# A nanobody against a Burkholderiaceae DUF4404 protein

One helical glutamate on the target, a DUF4404 family protein from Burkholderiaceae, takes hydrogen bonds from three residues of the starting nanobody's CDR2 loop. All structures and binding effects here are computed predictions, not laboratory results.

Target: MNETPRPGSAPQNIDLDEVGRLVDALEDDLARARSDSSRIDALRAEVEQLRAALGAESPEDGDVHRGLSGLRDAMHKLGDELISDAFEGSRYIAQIGRILGL

Starting nanobody: QVQLVESGGGLVQPGGSLRLSCAASGFTDNIYLMGWFRQDPGKEREFVAALGVRFGTAAYADSVKGRFTISRDNAKNTLYLQMNNPKPEDTAVYYCARGARDSSSSYWRLKYYWGQGTQVTVSS

In silico complex, binder last:
Amino acid sequence: MNETPRPGSAPQNIDLDEVGRLVDALEDDLARARSDSSRIDALRAEVEQLRAALGAESPEDGDVHRGLSGLRDAMHKLGDELISDAFEGSRYIAQIGRILGL
Amino acid sequence: QVQLVESGGGLVQPGGSLRLSCAASGFTDNIYLMGWFRQDPGKEREFVAALGVRFGTAAYADSVKGRFTISRDNAKNTLYLQMNNPKPEDTAVYYCARGARDSSSSYWRLKYYWGQGTQVTVSS
């Protein structure tokens, strides 16, 4: 009730269904990661934080945008760590860039 | 019929501890998030802690970090909030919540279920 008169203007046109599918796919891939590391754990945390932002009762585009950006940054930090036959981090980075309009 | 039942609230002294429980039953949808929120009379509900279901990632409000711990027992279908070193400003009604996939929605959404709340009072 006593809120600022100017809530954050998040980027428009984020496709929340595509974000949901991205999070579902990435959760499945990260559950199959063969090693535990601080970078993999950080990425898992980013995925679950993004799901929380996506699933809020009134998702704010700004929160979803920040979650996607943080996820992309965490994926860049993984470097070669997730290089396996089953995981393609570059595809996720590109998908996130498209969702964000980059 | 889904149910969330909080218990374990009551009066606690500063520096003591209290453990809240939230027993769940009747859920058939996939659960993605579990959490604790609190509310003072006349104020908006405030986030306290959340637990991601898939990887167990915990998140906390800054005001409770280092003092409160969220955890779960899958066998008992129960969510916990361990409140250590409570302060008078932690006095509130505490609610547990679950975010389930809303299969009736035309697009991706969570449907939130809430308990009735349990009162925690931290004496001065």

Numbering is sequential along each chain, not by an antibody scheme. Each variant carries mutations in the nanobody and is compared with the parent, the best design so far.

## CDR2 and the flanking loops

The binder's Phe55 lies against target Glu27, Leu30, Ala31, Arg44 and that glutamate, Glu48, which its neighbor Gly56 grazes. What do Phe55→His and Gly56→Tyr do together?

Predicted binding is greatly reduced, and no reliable pose emerges. A more polar ring may suit the patch poorly, or tyrosine may crowd the loop.

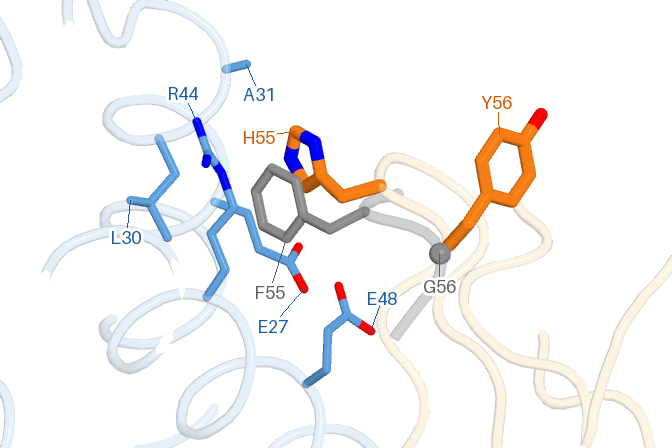
Phe55→His and Gly56→Tyr, with old side chains gray, new ones orange, and target Glu27, Leu30, Ala31, Arg44 and Glu48 blue. In every panel, a dashed line is a polar contact in that particular model; the text goes by what most predictions agree on, which may be fewer bonds.

The binder's Arg54 rests on target Glu27, pairs with Asp28 and bonds through its backbone to Glu48, while Tyr107 skims target Asp17. How do Arg54→Ile and Tyr107→Leu fare?

The variant is a much poorer predicted binder, with no dependable placement. A branched hydrocarbon at 54 may be ill suited to acidic surroundings, though the two mutations cannot be separated.

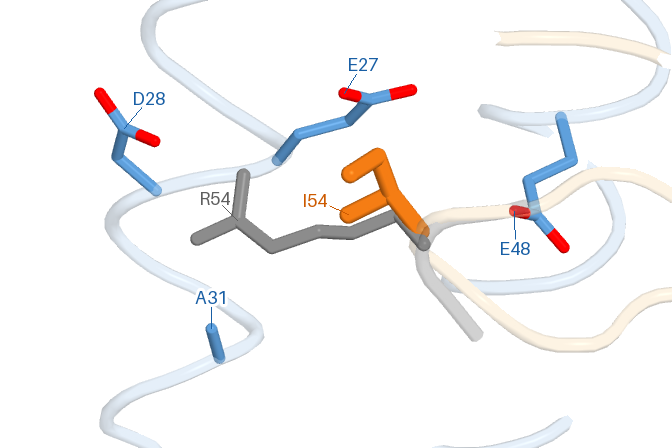
Arg54→Ile laid onto the parent's pose, beside target Glu27, Asp28, Ala31 and Glu48.

What follows from Tyr32→Leu and Gly52→Pro, where the tyrosine leans on target Arg51 and the glycine just reaches Glu48?

Predicted affinity decreases sharply, and the pose is uncertain. Leucine lacks a flat face to lay against arginine, and proline may distort CDR2.

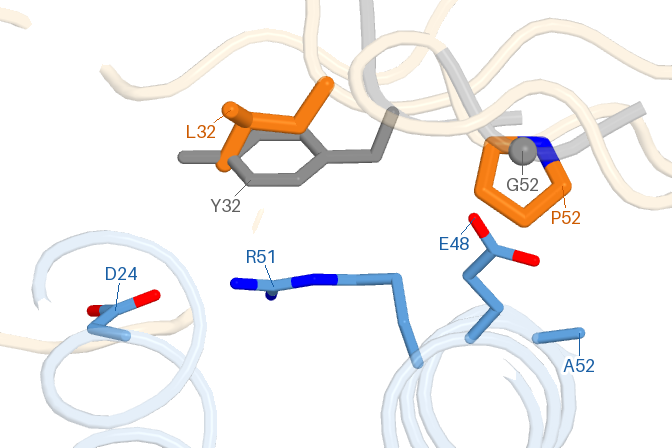
Tyr32→Leu and Gly52→Pro with target Asp24, Glu48, Arg51 and Ala52.

The binder's Thr57 touches target Ala45 and grips Glu48 through both backbone and side chain. Its Trp108 meets target Gly20, Arg51 and Leu54 and makes a backbone hydrogen bond to Asp17. What about Thr57→Asn with Trp108→Met?

The pair is expected to hurt badly. No trustworthy pose shows why, but altered hydrogen bonding and loss of the broad indole ring are both plausible.

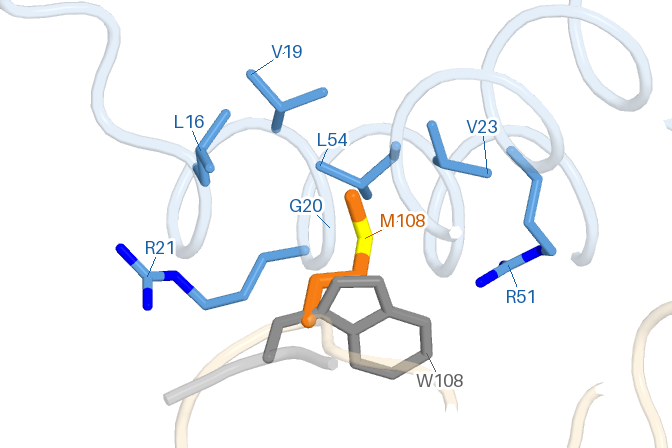
Trp108→Met laid onto the parent's pose, among target residues including Leu16, Gly20, Arg51 and Leu54.

The binder's Tyr112 lies along target Gly55, Ala56 and Glu57, hydrogen bonding to the Gly55 backbone. What if Tyr112→Arg accompanies Thr57→Ser at the Glu48 contact?

This variant comes out behind in the prediction and cannot be placed with confidence. Serine keeps the hydroxyl, so the cost may lie in the missing methyl group or the lost ring at 112.

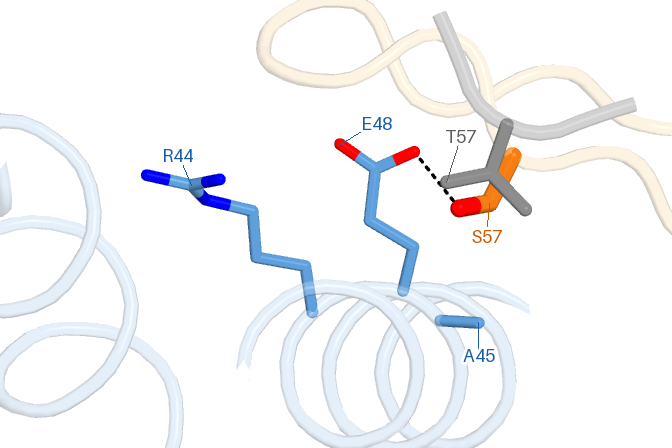
Thr57→Ser beside target Arg44, Ala45 and Glu48.

What does Phe55→Leu do alone, replacing the ring that sits by target Leu30 and Ala31?

Predicted binding is reduced, again without a settled pose. Since leucine is also hydrophobic, the ring's size or flatness probably matters.

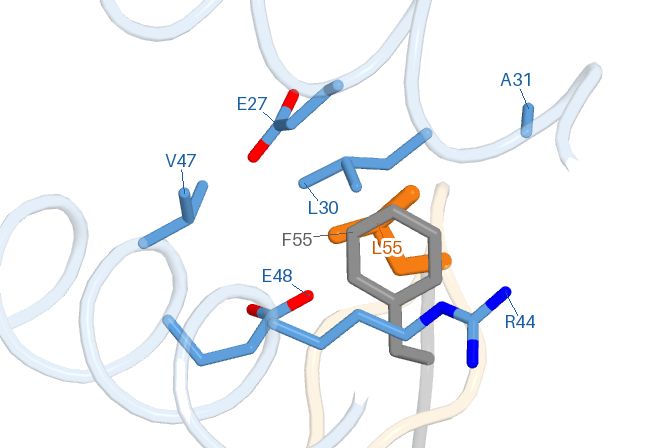
Phe55→Leu among target Glu27, Leu30, Ala31, Arg44, Val47 and Glu48.

## CDR1 and CDR3

The binder's Met34 has no lasting target contact, while Tyr112 covers target Gly55 through Glu57. How do Met34→Leu and Tyr112→Trp compare?

Predicted affinity increases, and this variant becomes the parent. Trp112 keeps the hydrogen bond to the target's Gly55 backbone but shows no added packing, and Leu34 stays off the target. The contacts do not explain the gain, and neither mutation can be credited alone.

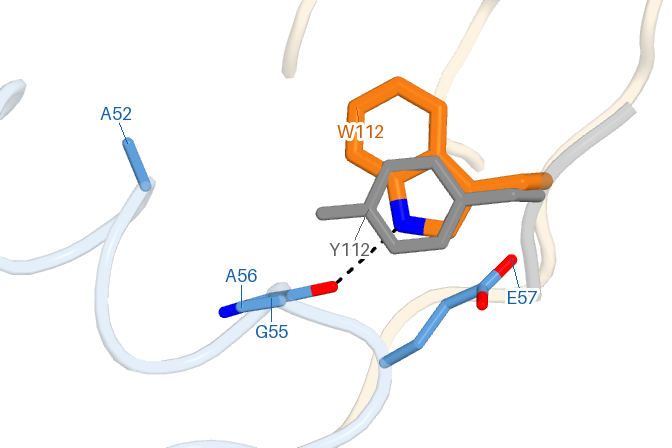
Tyr112→Trp with target Ala52, Gly55, Ala56 and Glu57.

In this parent, Arg109 only brushes target Glu57. Does Arg109→Lys matter?

Predicted binding is essentially unchanged, so the parent stays. Lysine finds no steady partner, which suggests a peripheral position.

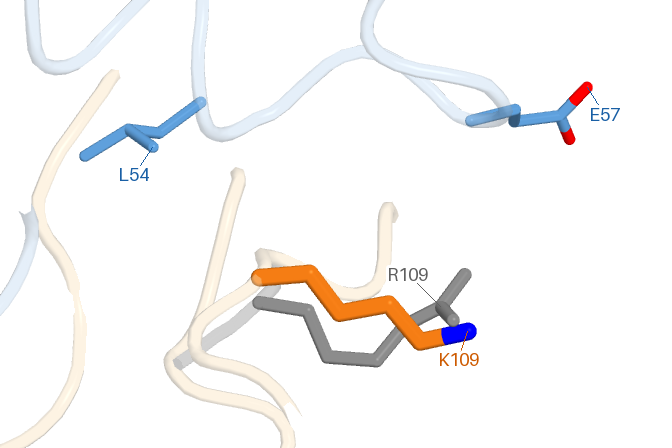
Arg109→Lys near target Leu54 and Glu57.

What comes of Asp29→Ser and Tyr107→Ser, when the aspartate has no stable contact and the tyrosine skims target Asp17?

The variant is a better predicted binder, and both mutations carry forward. Ser29 remains uninvolved, and Ser107 grazes target Asp24. The binder's Trp108 trades packing on target Arg51 for Leu16 and gains a side-chain hydrogen bond to Asp17, while its Arg101 comes near the like-charged target Arg51. A smaller residue at 107 may let Trp108 settle, though Ser29 could also contribute.

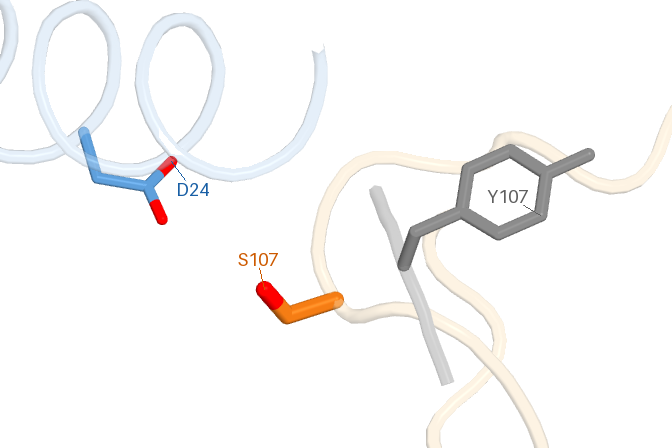
Tyr107→Ser near target Asp24, with the previous binder laid onto the new pose.

## Along the target's helices

With the binder's Phe55 still in its patch and Leu110 against target Gly55, what do Phe55→Leu and Leu110→Ile do?

They come out far behind in the prediction. Ile110 keeps its contact, but Leu55 holds only target Leu30, Ala31 and Glu48. The backbones of binder Arg54 and Gly56 lose their bonds to Glu48, and Arg54 loses a salt bridge to target Glu27. Despite some new packing elsewhere, the smaller side chain may leave CDR2 poorly seated, with isoleucine's share unknown.

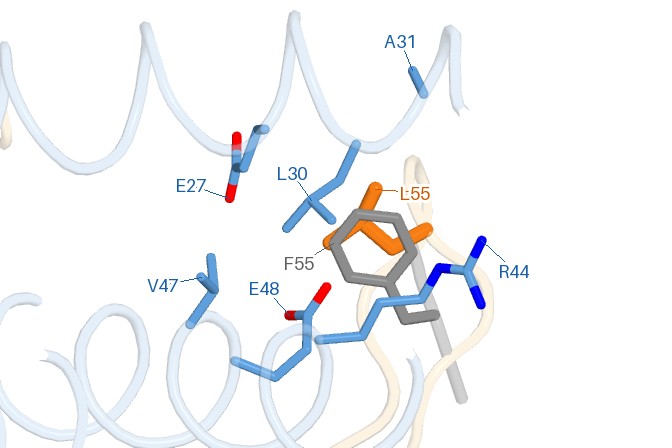
Phe55→Leu with target Glu27, Leu30, Ala31, Arg44, Val47 and Glu48.

How does Phe55→Asn fare in that same patch?

Predicted affinity decreases steeply, and no clear pose results. A small polar amide probably cannot cover the nonpolar surface under the ring.

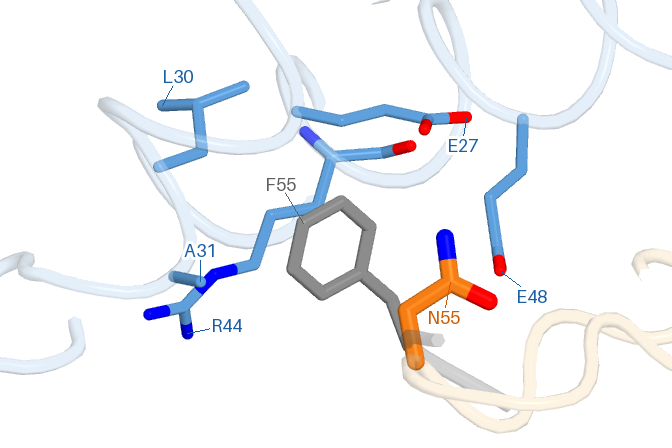
Phe55→Asn laid onto the parent's pose, among target Glu27, Leu30, Ala31, Arg44 and Glu48.

The parent's Arg54 now forms salt bridges with target Glu27 and Asp28. What is the effect of Arg54→Lys?

Predicted binding is improved, making this the new parent. Lys54 keeps the packing on Glu27 and the backbone bond to Glu48 but forms neither salt bridge, so those bridges appear dispensable. A slimmer cation may fit this acidic edge more easily, although the contacts offer no direct explanation.

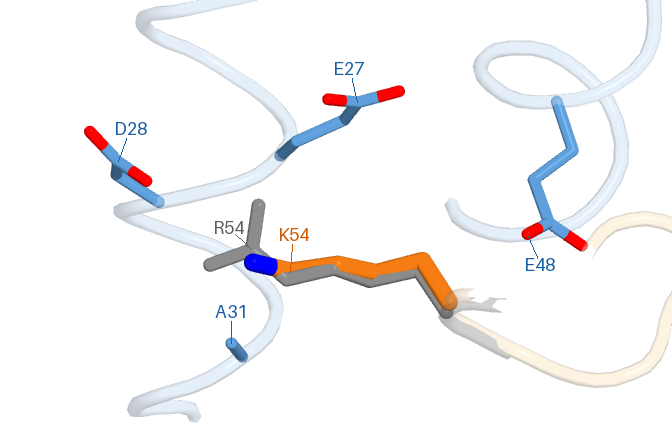
Arg54→Lys beside target Glu27, Asp28, Ala31 and Glu48.

## Around target Arg51 and the binder's CDR3

The parent's Tyr32 rests on target Arg51, and its Trp112 now lies against target Gly55 and Glu57. What happens with Tyr32→Trp and Trp112→Tyr?

The result is a far poorer predicted binder. Trp32 contacts target Glu27 instead, Tyr112 touches Gly55 without the hydrogen bond, and binder Gly56 loses its bond to Glu48. The larger ring at 32 may shift the binder, and the reversion at 112 may add to the cost.

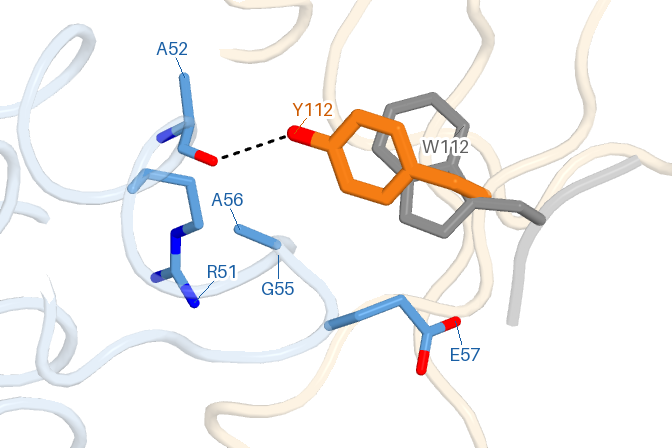
Trp112→Tyr with target Arg51, Ala52, Gly55, Ala56 and Glu57.

What about Tyr32→Asn at the contact with target Arg51, together with Gly52→Tyr at the edge of Glu48?

These are expected to hurt greatly. Asn32 scarcely reaches target Glu27 and Arg51, while Tyr52 presses on Glu48. Binder residues 54, 55 and 56 all lose their backbone bonds to that glutamate, suggesting that tyrosine wedges the loop away. New contacts, including a salt bridge from Lys54 to target Asp28, do not compensate.

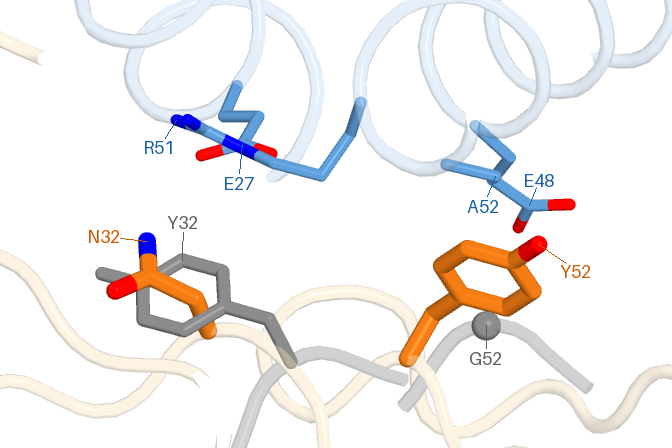
Gly52→Tyr and Tyr32→Asn with target Glu27, Glu48, Arg51 and Ala52.

The binder's Ser105 makes no persistent target contact. What does Ser105→Gly change?

The variant comes out about level in the prediction, and the parent is kept. Glycine also lacks a partner, which probably accounts for the indifference.

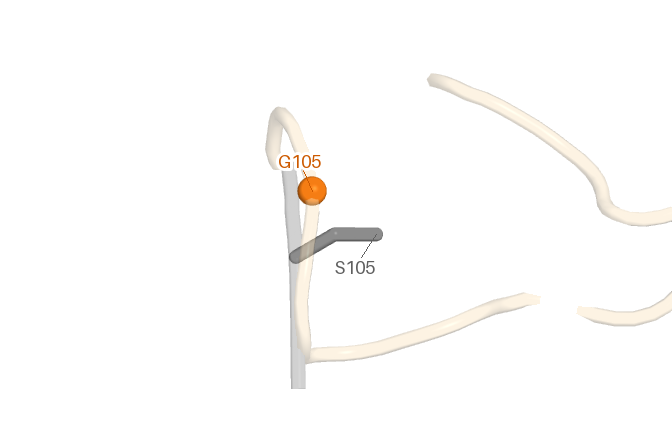
Ser105→Gly, with no target residue close enough to draw.

The binder's Arg101 pairs with target Asp24 but sits near the positive Arg51, where its Tyr32 rests. How do Tyr32→Phe and Arg101→Tyr perform?

Predicted binding is heavily reduced, leaving no credible pose. Losing the salt bridge may outweigh any relief from repulsion, or the Tyr32 hydroxyl may matter.

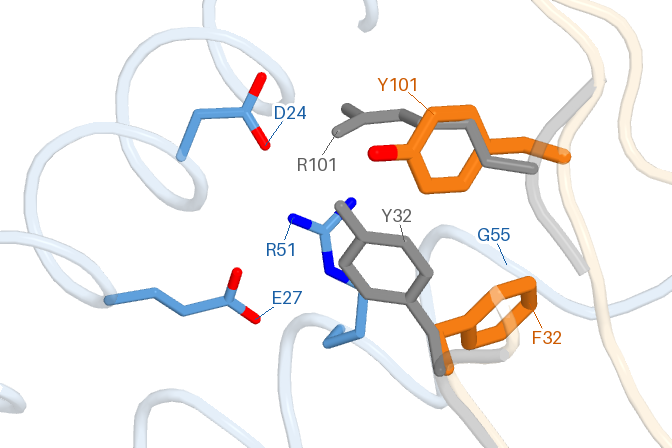
Tyr32→Phe and Arg101→Tyr laid onto the parent's pose, with target Asp24, Glu27, Arg51 and Gly55.

## The whole interface

The best design carries Asp29→Ser, Met34→Leu, Arg54→Lys, Tyr107→Ser and Tyr112→Trp, and is a far better predicted binder than the start.

Final nanobody: QVQLVESGGGLVQPGGSLRLSCAASGFTSNIYLLGWFRQDPGKEREFVAALGVKFGTAAYADSVKGRFTISRDNAKNTLYLQMNNPKPEDTAVYYCARGARDSSSSSWRLKWYWGQGTQVTVSS

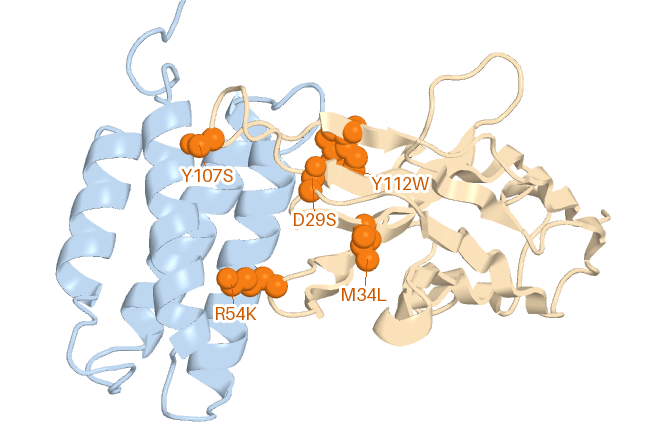
The final complex, with the target pale blue, the binder pale orange and side chains that differ from the start as orange spheres.

The predictions favor a CDR2 whose backbone at 54 through 57 bonds to target Glu48, aided by the Thr57 hydroxyl. Single mutations give the clearest lessons: phenylalanine at 55 is preferred to leucine or asparagine over target Leu30 and Ala31, and lysine at 54 is preferred to arginine.

Paired mutations point, less firmly, to Tyr32 against target Arg51, Arg101 beside target Asp24, Trp108 over target Leu16 and Leu54 with a small neighbor at 107, and Trp112 at target Gly55. They argue against shrinking these aromatic side chains, enlarging Tyr32, or replacing the glycines at 52 and 56 with bulky or rigid residues that could pull CDR2 away from Glu48.